The target is an FHA domain-containing protein from Actinomycetes, possibly just one domain of the full protein. The site considered here combines helical segments with neighbouring loops, and presents a mix of charged, polar and nonpolar groups.

Target sequence: MPVCANGHDSADDEFCEVCGLAFSSAAAPAPAPAPVAGDCPSCGAPLDGRFCEECGADSLAVPTSSPAAPVTTTWSVVVSADRRYFEDVRAEGGPDADTVGFPPFCPERRFSLRGQQMSIGRRSRSRGIEPDIDLIGPPEDPGVSRLHALLVPGESGWSVVDMESANGTYLNYSRDGLKSGVPHPLRDGDRVHVGAWTTLTVRGD

The binder is a 115-residue nanobody (VHH), starting from: QLQLVESGGGLVQAGGSMRLSCAASRNIALMEVGWHRQAPGKQRELVAKINITTIDYADSVKGRFTISRDNTKNTVYLQMNSLKVEDTAVYYCAAEDDKGVETYWGQGTQVTVSS

Residues are numbered sequentially along each chain, not by an antibody scheme. None of these binders has been made or assayed, so structures and binding effects alike are predictions. Each step edits the running best and is compared with it.

## Step 1: N51D

Binder Asn51, in CDR2, trades its amide for a carboxylate. The starting design cannot be placed reliably on the target, so none of its residues has known contacts. The variant scores below the start. Its pose is also uncertain, but since the shape hardly changes, the charge or the lost hydrogen-bond donor may be responsible.

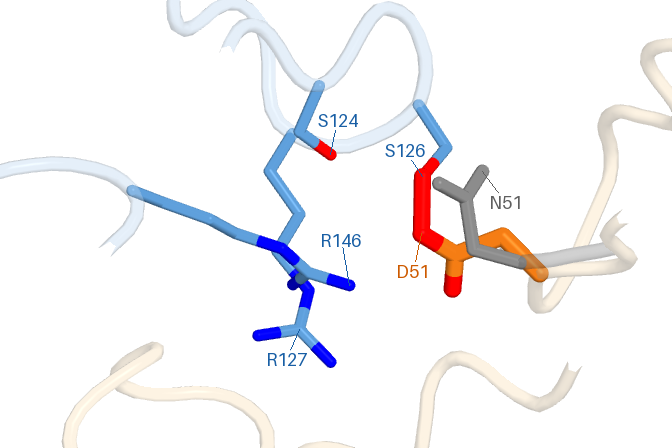
N51D, with the old binder laid onto the new pose, shows the old side chain in gray, the new in orange, and target Ser124, Ser126, Arg127 and Arg146 in blue. In every panel, a dashed line is a polar contact in that particular model; the text goes by what most predictions agree on, which may be fewer bonds.

## Step 2: N51H

The same asparagine becomes histidine, a larger polar ring. Predicted affinity is lower. No dependable pose emerges, though the result hints that polarity alone cannot replace the amide.

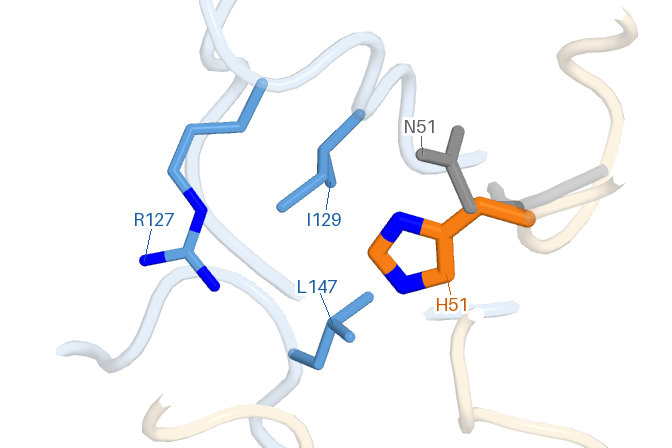
N51H near target Arg127, Ile129 and Leu147, with the old binder overlaid on the new pose.

## Step 3: L30D

In CDR1, the binder's hydrophobic Leu30 becomes a short, acidic aspartate. This is predicted to destabilize the complex. Lost nonpolar surface could matter, but the binding mode remains unresolved.

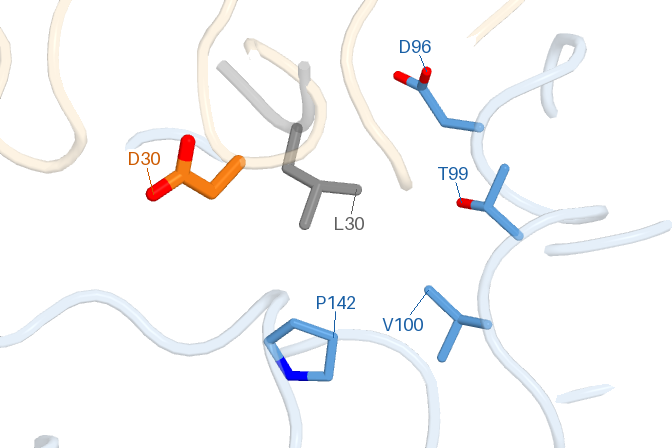
L30D beside target Asp96, Thr99, Val100 and Pro142.

## Step 4: I55H

Histidine replaces binder Ile55 in CDR2, putting a polar ring where a branched hydrocarbon was. The predicted effect is negative, with no trustworthy contacts to explain it.

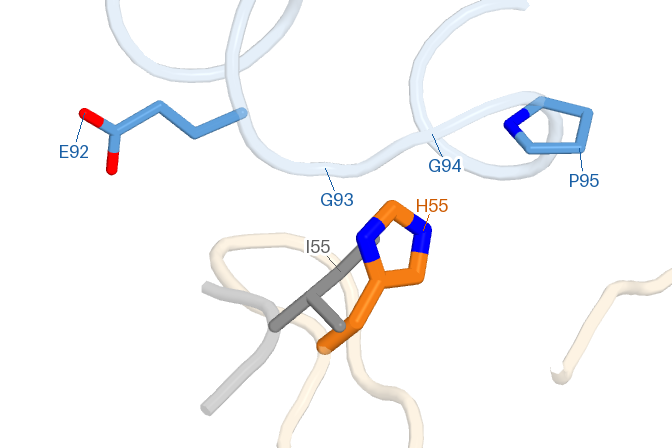
I55H beside target Glu92, Gly93, Gly94 and Pro95.

## Step 5: L30Y

Binder Leu30 now becomes tyrosine, a bulky aromatic with a hydroxyl. It scores below the running best. The pose is unsettled, but aspartate and tyrosine both trailing leucine suggests a preference for an aliphatic side chain.

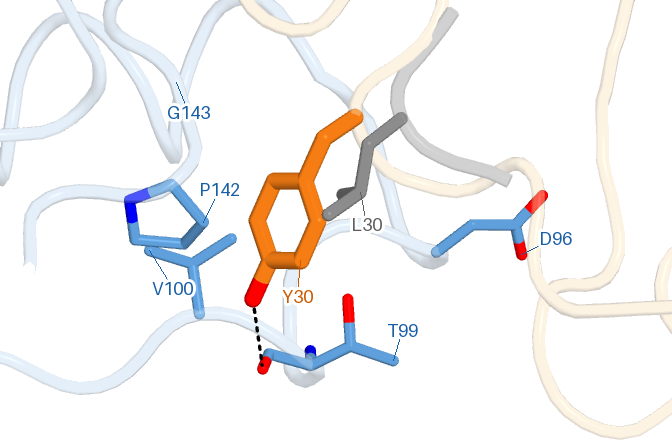
L30Y with target Asp96, Thr99, Val100, Pro142 and Gly143.

## Step 6: T54I

Binder Thr54 in CDR2 becomes isoleucine, keeping its beta branch and losing its hydroxyl. Predicted affinity is essentially unchanged, and threonine stays. The hydroxyl may be dispensable, although there is no firm pose to check this against.

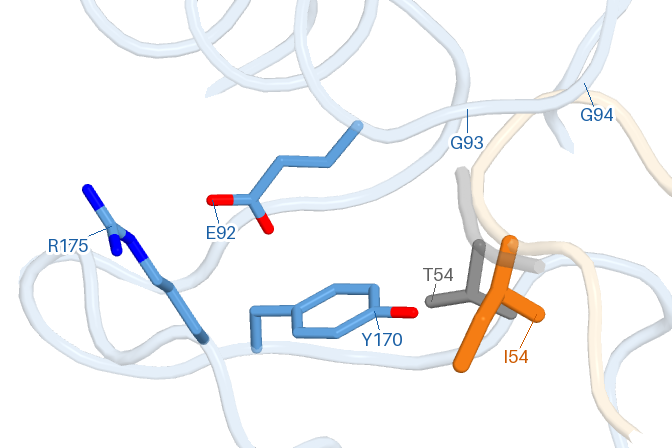
T54I with target Glu92, Gly93, Gly94, Tyr170 and Arg175.

## Step 7: I52Y

Tyrosine takes the place of binder Ile52, adding aromatic bulk to CDR2. The edit is predicted to destabilize the complex. The placement is too uncertain to tell whether crowding is the cause.

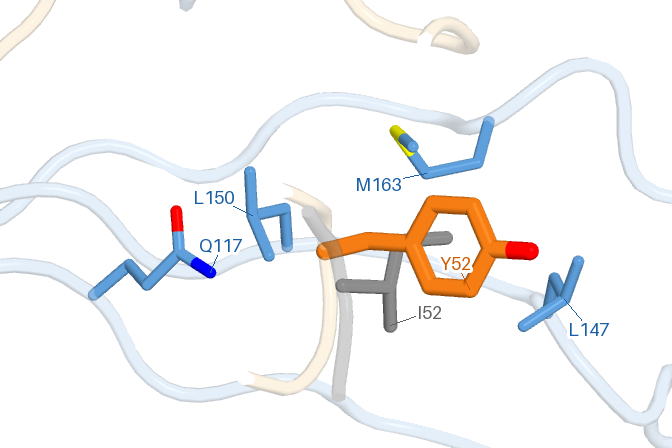
I52Y near target Gln117, Leu147, Leu150 and Met163, with the old binder superposed on the new pose.

## Step 8: E32D

Binder Glu32 in CDR1 is shortened by a methylene and keeps its charge. Predicted affinity is lower. Reach may therefore matter, an inference from chemistry alone because the pose is still undefined.

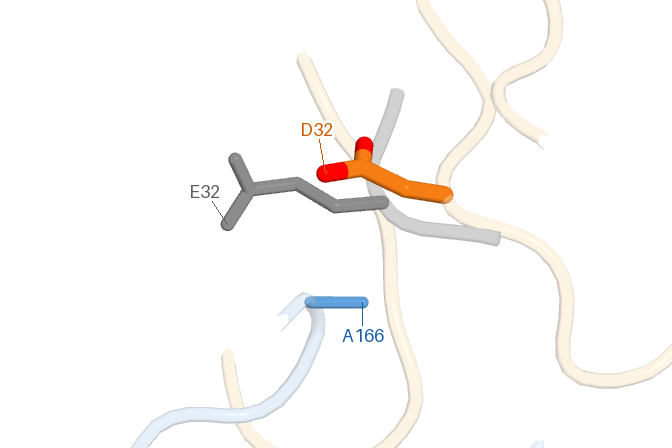
E32D beside target Ala166.

## Step 9: M31L

The binder's flexible Met31, also in CDR1, becomes a branched leucine. The predicted effect is negative, and no reliable interface is available to say why.

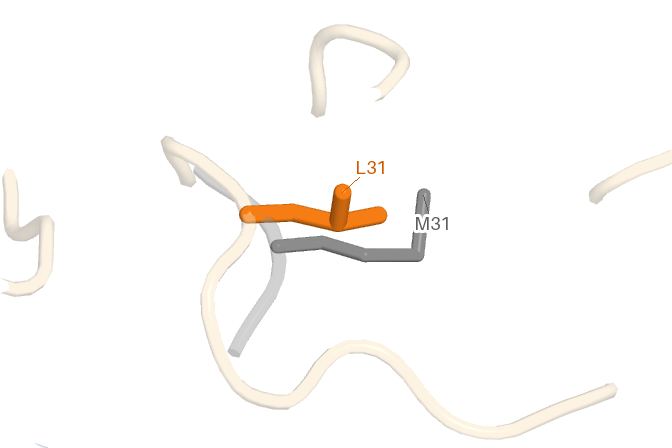
M31L, with no target residue close enough to draw.

## Step 10: T53W

Binder Thr53 in CDR2 becomes tryptophan, the largest side chain. The variant scores below the running best. The indole may be too big for this position, though its placement is doubtful.

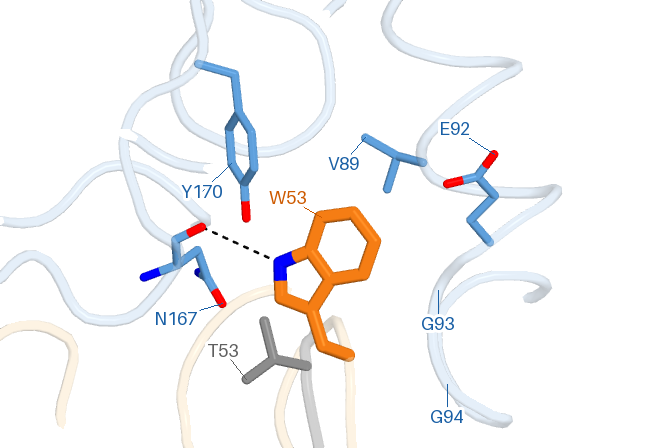
T53W near target Val89, Glu92, Asn167 and Tyr170, with the old binder laid onto the new pose.

## Step 11: I52Q

Binder Ile52 becomes a flexible, polar glutamine. Predicted affinity is lower, so the start remains the running best. Contacts cannot be assigned, but both replacements tried here give up a compact, branched hydrocarbon that the loop may need.

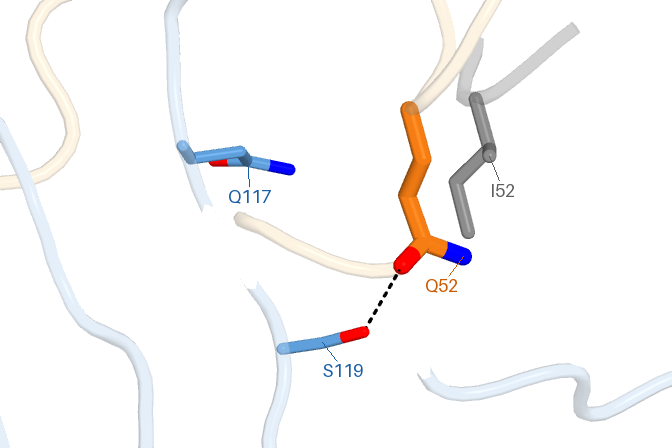
I52Q near target Gln117 and Ser119, with the old binder overlaid on the new pose.

## Step 12: G100E

In CDR3, binder Gly100 becomes glutamate, adding an acidic side chain and restricting the backbone. This is predicted to stabilize the complex, and G100E is carried forward.

The binder now has a well-defined pose, in which its Glu100 forms a salt bridge with target Arg127. Charge pairing is a likely contributor, and a less flexible loop may also help.

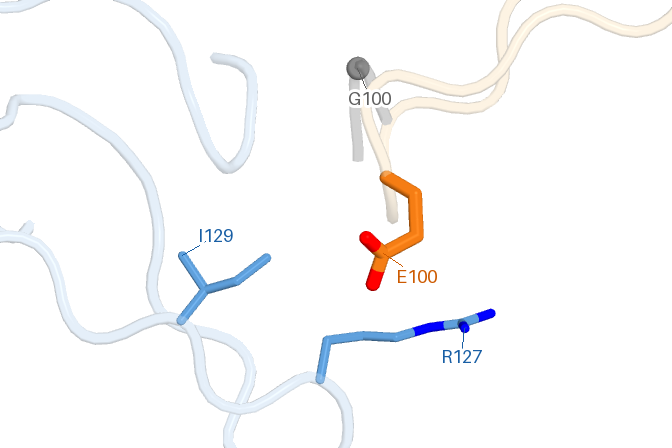
G100E near target Arg127 and Ile129, with the old binder superposed on the new pose.

## Step 13: N51L

Leucine replaces binder Asn51. In the running best, this asparagine makes a backbone-to-backbone hydrogen bond with target Gly94, hydrogen-bonds to the backbone of target Ala166 and rests against target Asn167.

The variant scores far below the running best, and its pose is no longer reliable. Leucine is similar in size but its side chain cannot hydrogen-bond. Together with the aspartate and histidine results, this suggests that the position needs a neutral amide of just this geometry.

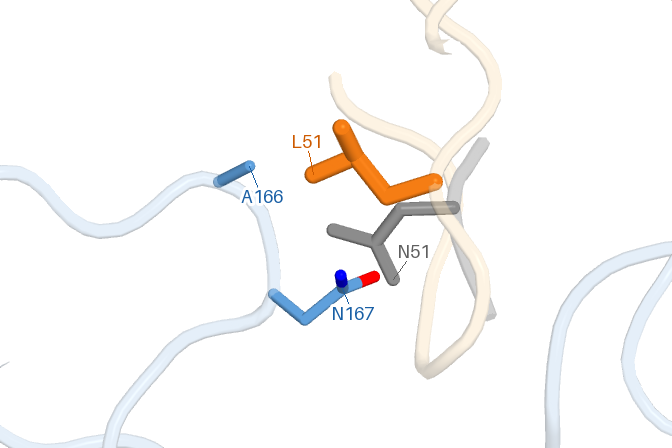
N51L beside target Ala166 and Asn167.

## Step 14: T53V

Binder Thr53 becomes valine, swapping a hydroxyl for a methyl. The threonine lies against target Val89, Asn167 and Tyr170. It hydrogen-bonds to Tyr170 and the Asn167 backbone, while its own backbone bonds to target Arg175.

The predicted effect is positive, and T53V joins the running best. Valine loses the side-chain hydrogen bonds but keeps the packing and the bond to Arg175. Elsewhere, binder Asp98 gains contact with target Ser145. The partly nonpolar niche probably suits a methyl better than a hydroxyl, whose bonds may not repay the cost of shedding water. Unlike tryptophan, valine also preserves the original size.

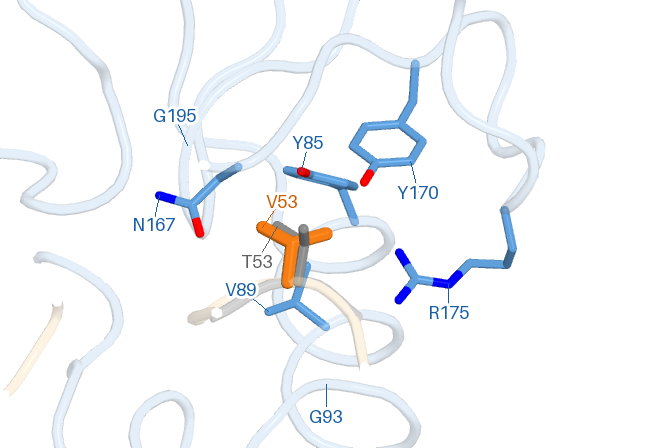
T53V among target Tyr85, Val89, Asn167, Tyr170 and Arg175.

## Step 15: I55F

Binder Ile55, which lies over target Gly93 and Gly94, becomes phenylalanine. Predicted affinity is much lower, and the binder can no longer be placed with confidence. Packing against glycines means fitting directly onto the main chain. Since histidine also lost ground here, a rigid ring probably fits less well than a branched aliphatic group.

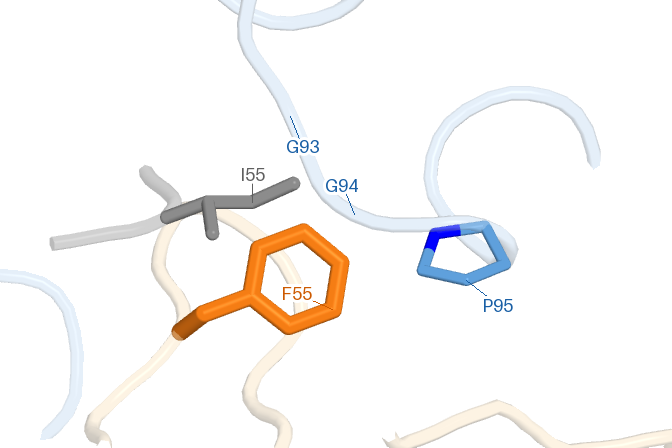
I55F beside target Gly93, Gly94 and Pro95.

## Step 16: D98P

Proline replaces binder Asp98 in CDR3. The aspartate forms a salt bridge with target Arg122, touches target Ser145 and hydrogen-bonds to the backbone of target Arg146.

The variant scores far above the running best and takes its place. Pro98 gives up the salt bridge, sits against target Ala166 and makes a main-chain hydrogen bond with the Arg146 backbone. Binder Glu96 also comes against Ala166, and binder Glu102 pairs with target Arg127, while binder Leu30 loses its packing against target Asp96. Proline restricts the backbone, so it plausibly holds CDR3 in a shape that fits better along its length.

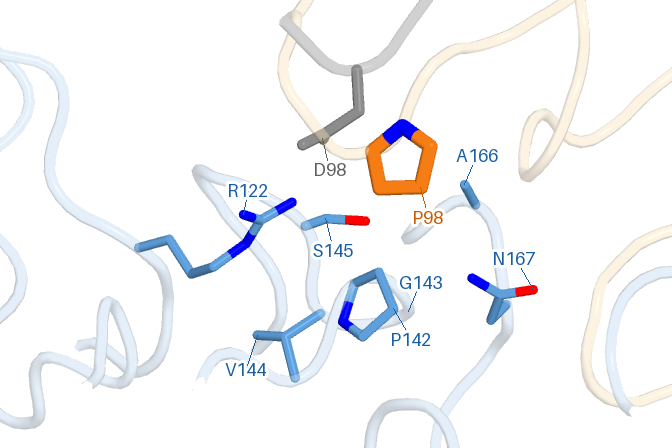
D98P with target Arg122, Ser145, Ala166 and Asn167.

## Step 17: L30N

Binder Leu30, whose remaining contact is a hydrogen bond from its backbone to target Asp96, becomes asparagine. The edit is predicted to destabilize the complex, so leucine stays.

The backbone bond persists, and binder Glu100 regains a salt bridge with target Arg127 that the running best lacks, so the contacts do not explain the loss. As aspartate and tyrosine also fall short, leucine may help support the shape of CDR1.

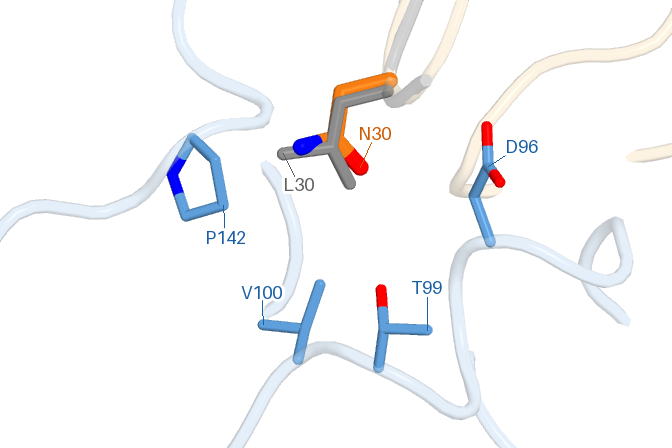
L30N beside target Asp96, Thr99, Val100 and Pro142.

## What the target favors

The best design overall is T53V+D98P+G100E, which scores far above the start and has a confidently predicted interface.

Final sequence: QLQLVESGGGLVQAGGSMRLSCAASRNIALMEVGWHRQAPGKQRELVAKINIVTIDYADSVKGRFTISRDNTKNTVYLQMNSLKVEDTAVYYCAAEDPKEVETYWGQGTQVTVSS

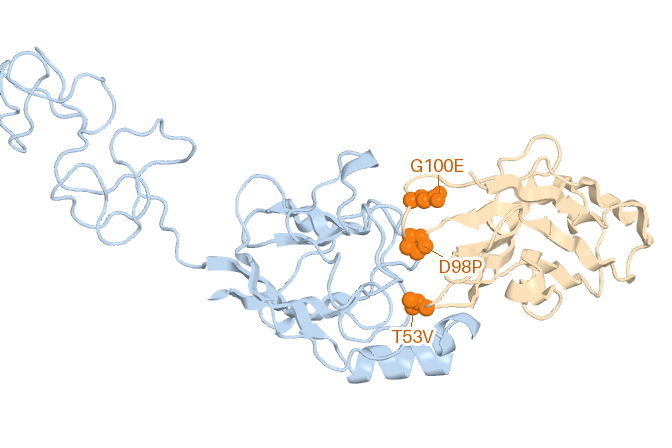
The whole final complex, with the target pale blue, the binder pale orange and the side chains that differ from the start as orange spheres.

The predictions favor a compact CDR2 fitted closely to the target's main chain. Binder Asn51 and Ile52 make backbone hydrogen bonds with target Gly94 and lean on target Asn167, while binder Ile50 and Ile55 cover the target stretch from Gly93 to Pro95. Position 51 does best with asparagine, which also bonds to the backbone of target Ala166, and positions 52 and 55 with isoleucine. Position 53 prefers a small nonpolar side chain against target Val89 and Tyr170. Binder Thr54 also touches Tyr170, though isoleucine does about as well in the starting design.

In CDR3, the predictions favor proline at 98, next to target Arg146 and Ala166, and acidic side chains within reach of target Arg127. Glutamate outranks glycine at 100, although binder Glu102 holds that salt bridge in the final model. Around this core, binder Glu32 and Glu96 meet target Ala166, while binder Arg69, Asn71 and the Leu30 backbone engage target Asp96.

The changes to avoid, by these predictions, are rings at binder positions 51, 52, 53 and 55, loss of the amide at 51, polar replacements at 30 or 52, leucine at 31 and a shorter acid at 32. Shape and backbone fit seem to count for more here than retaining every polar contact.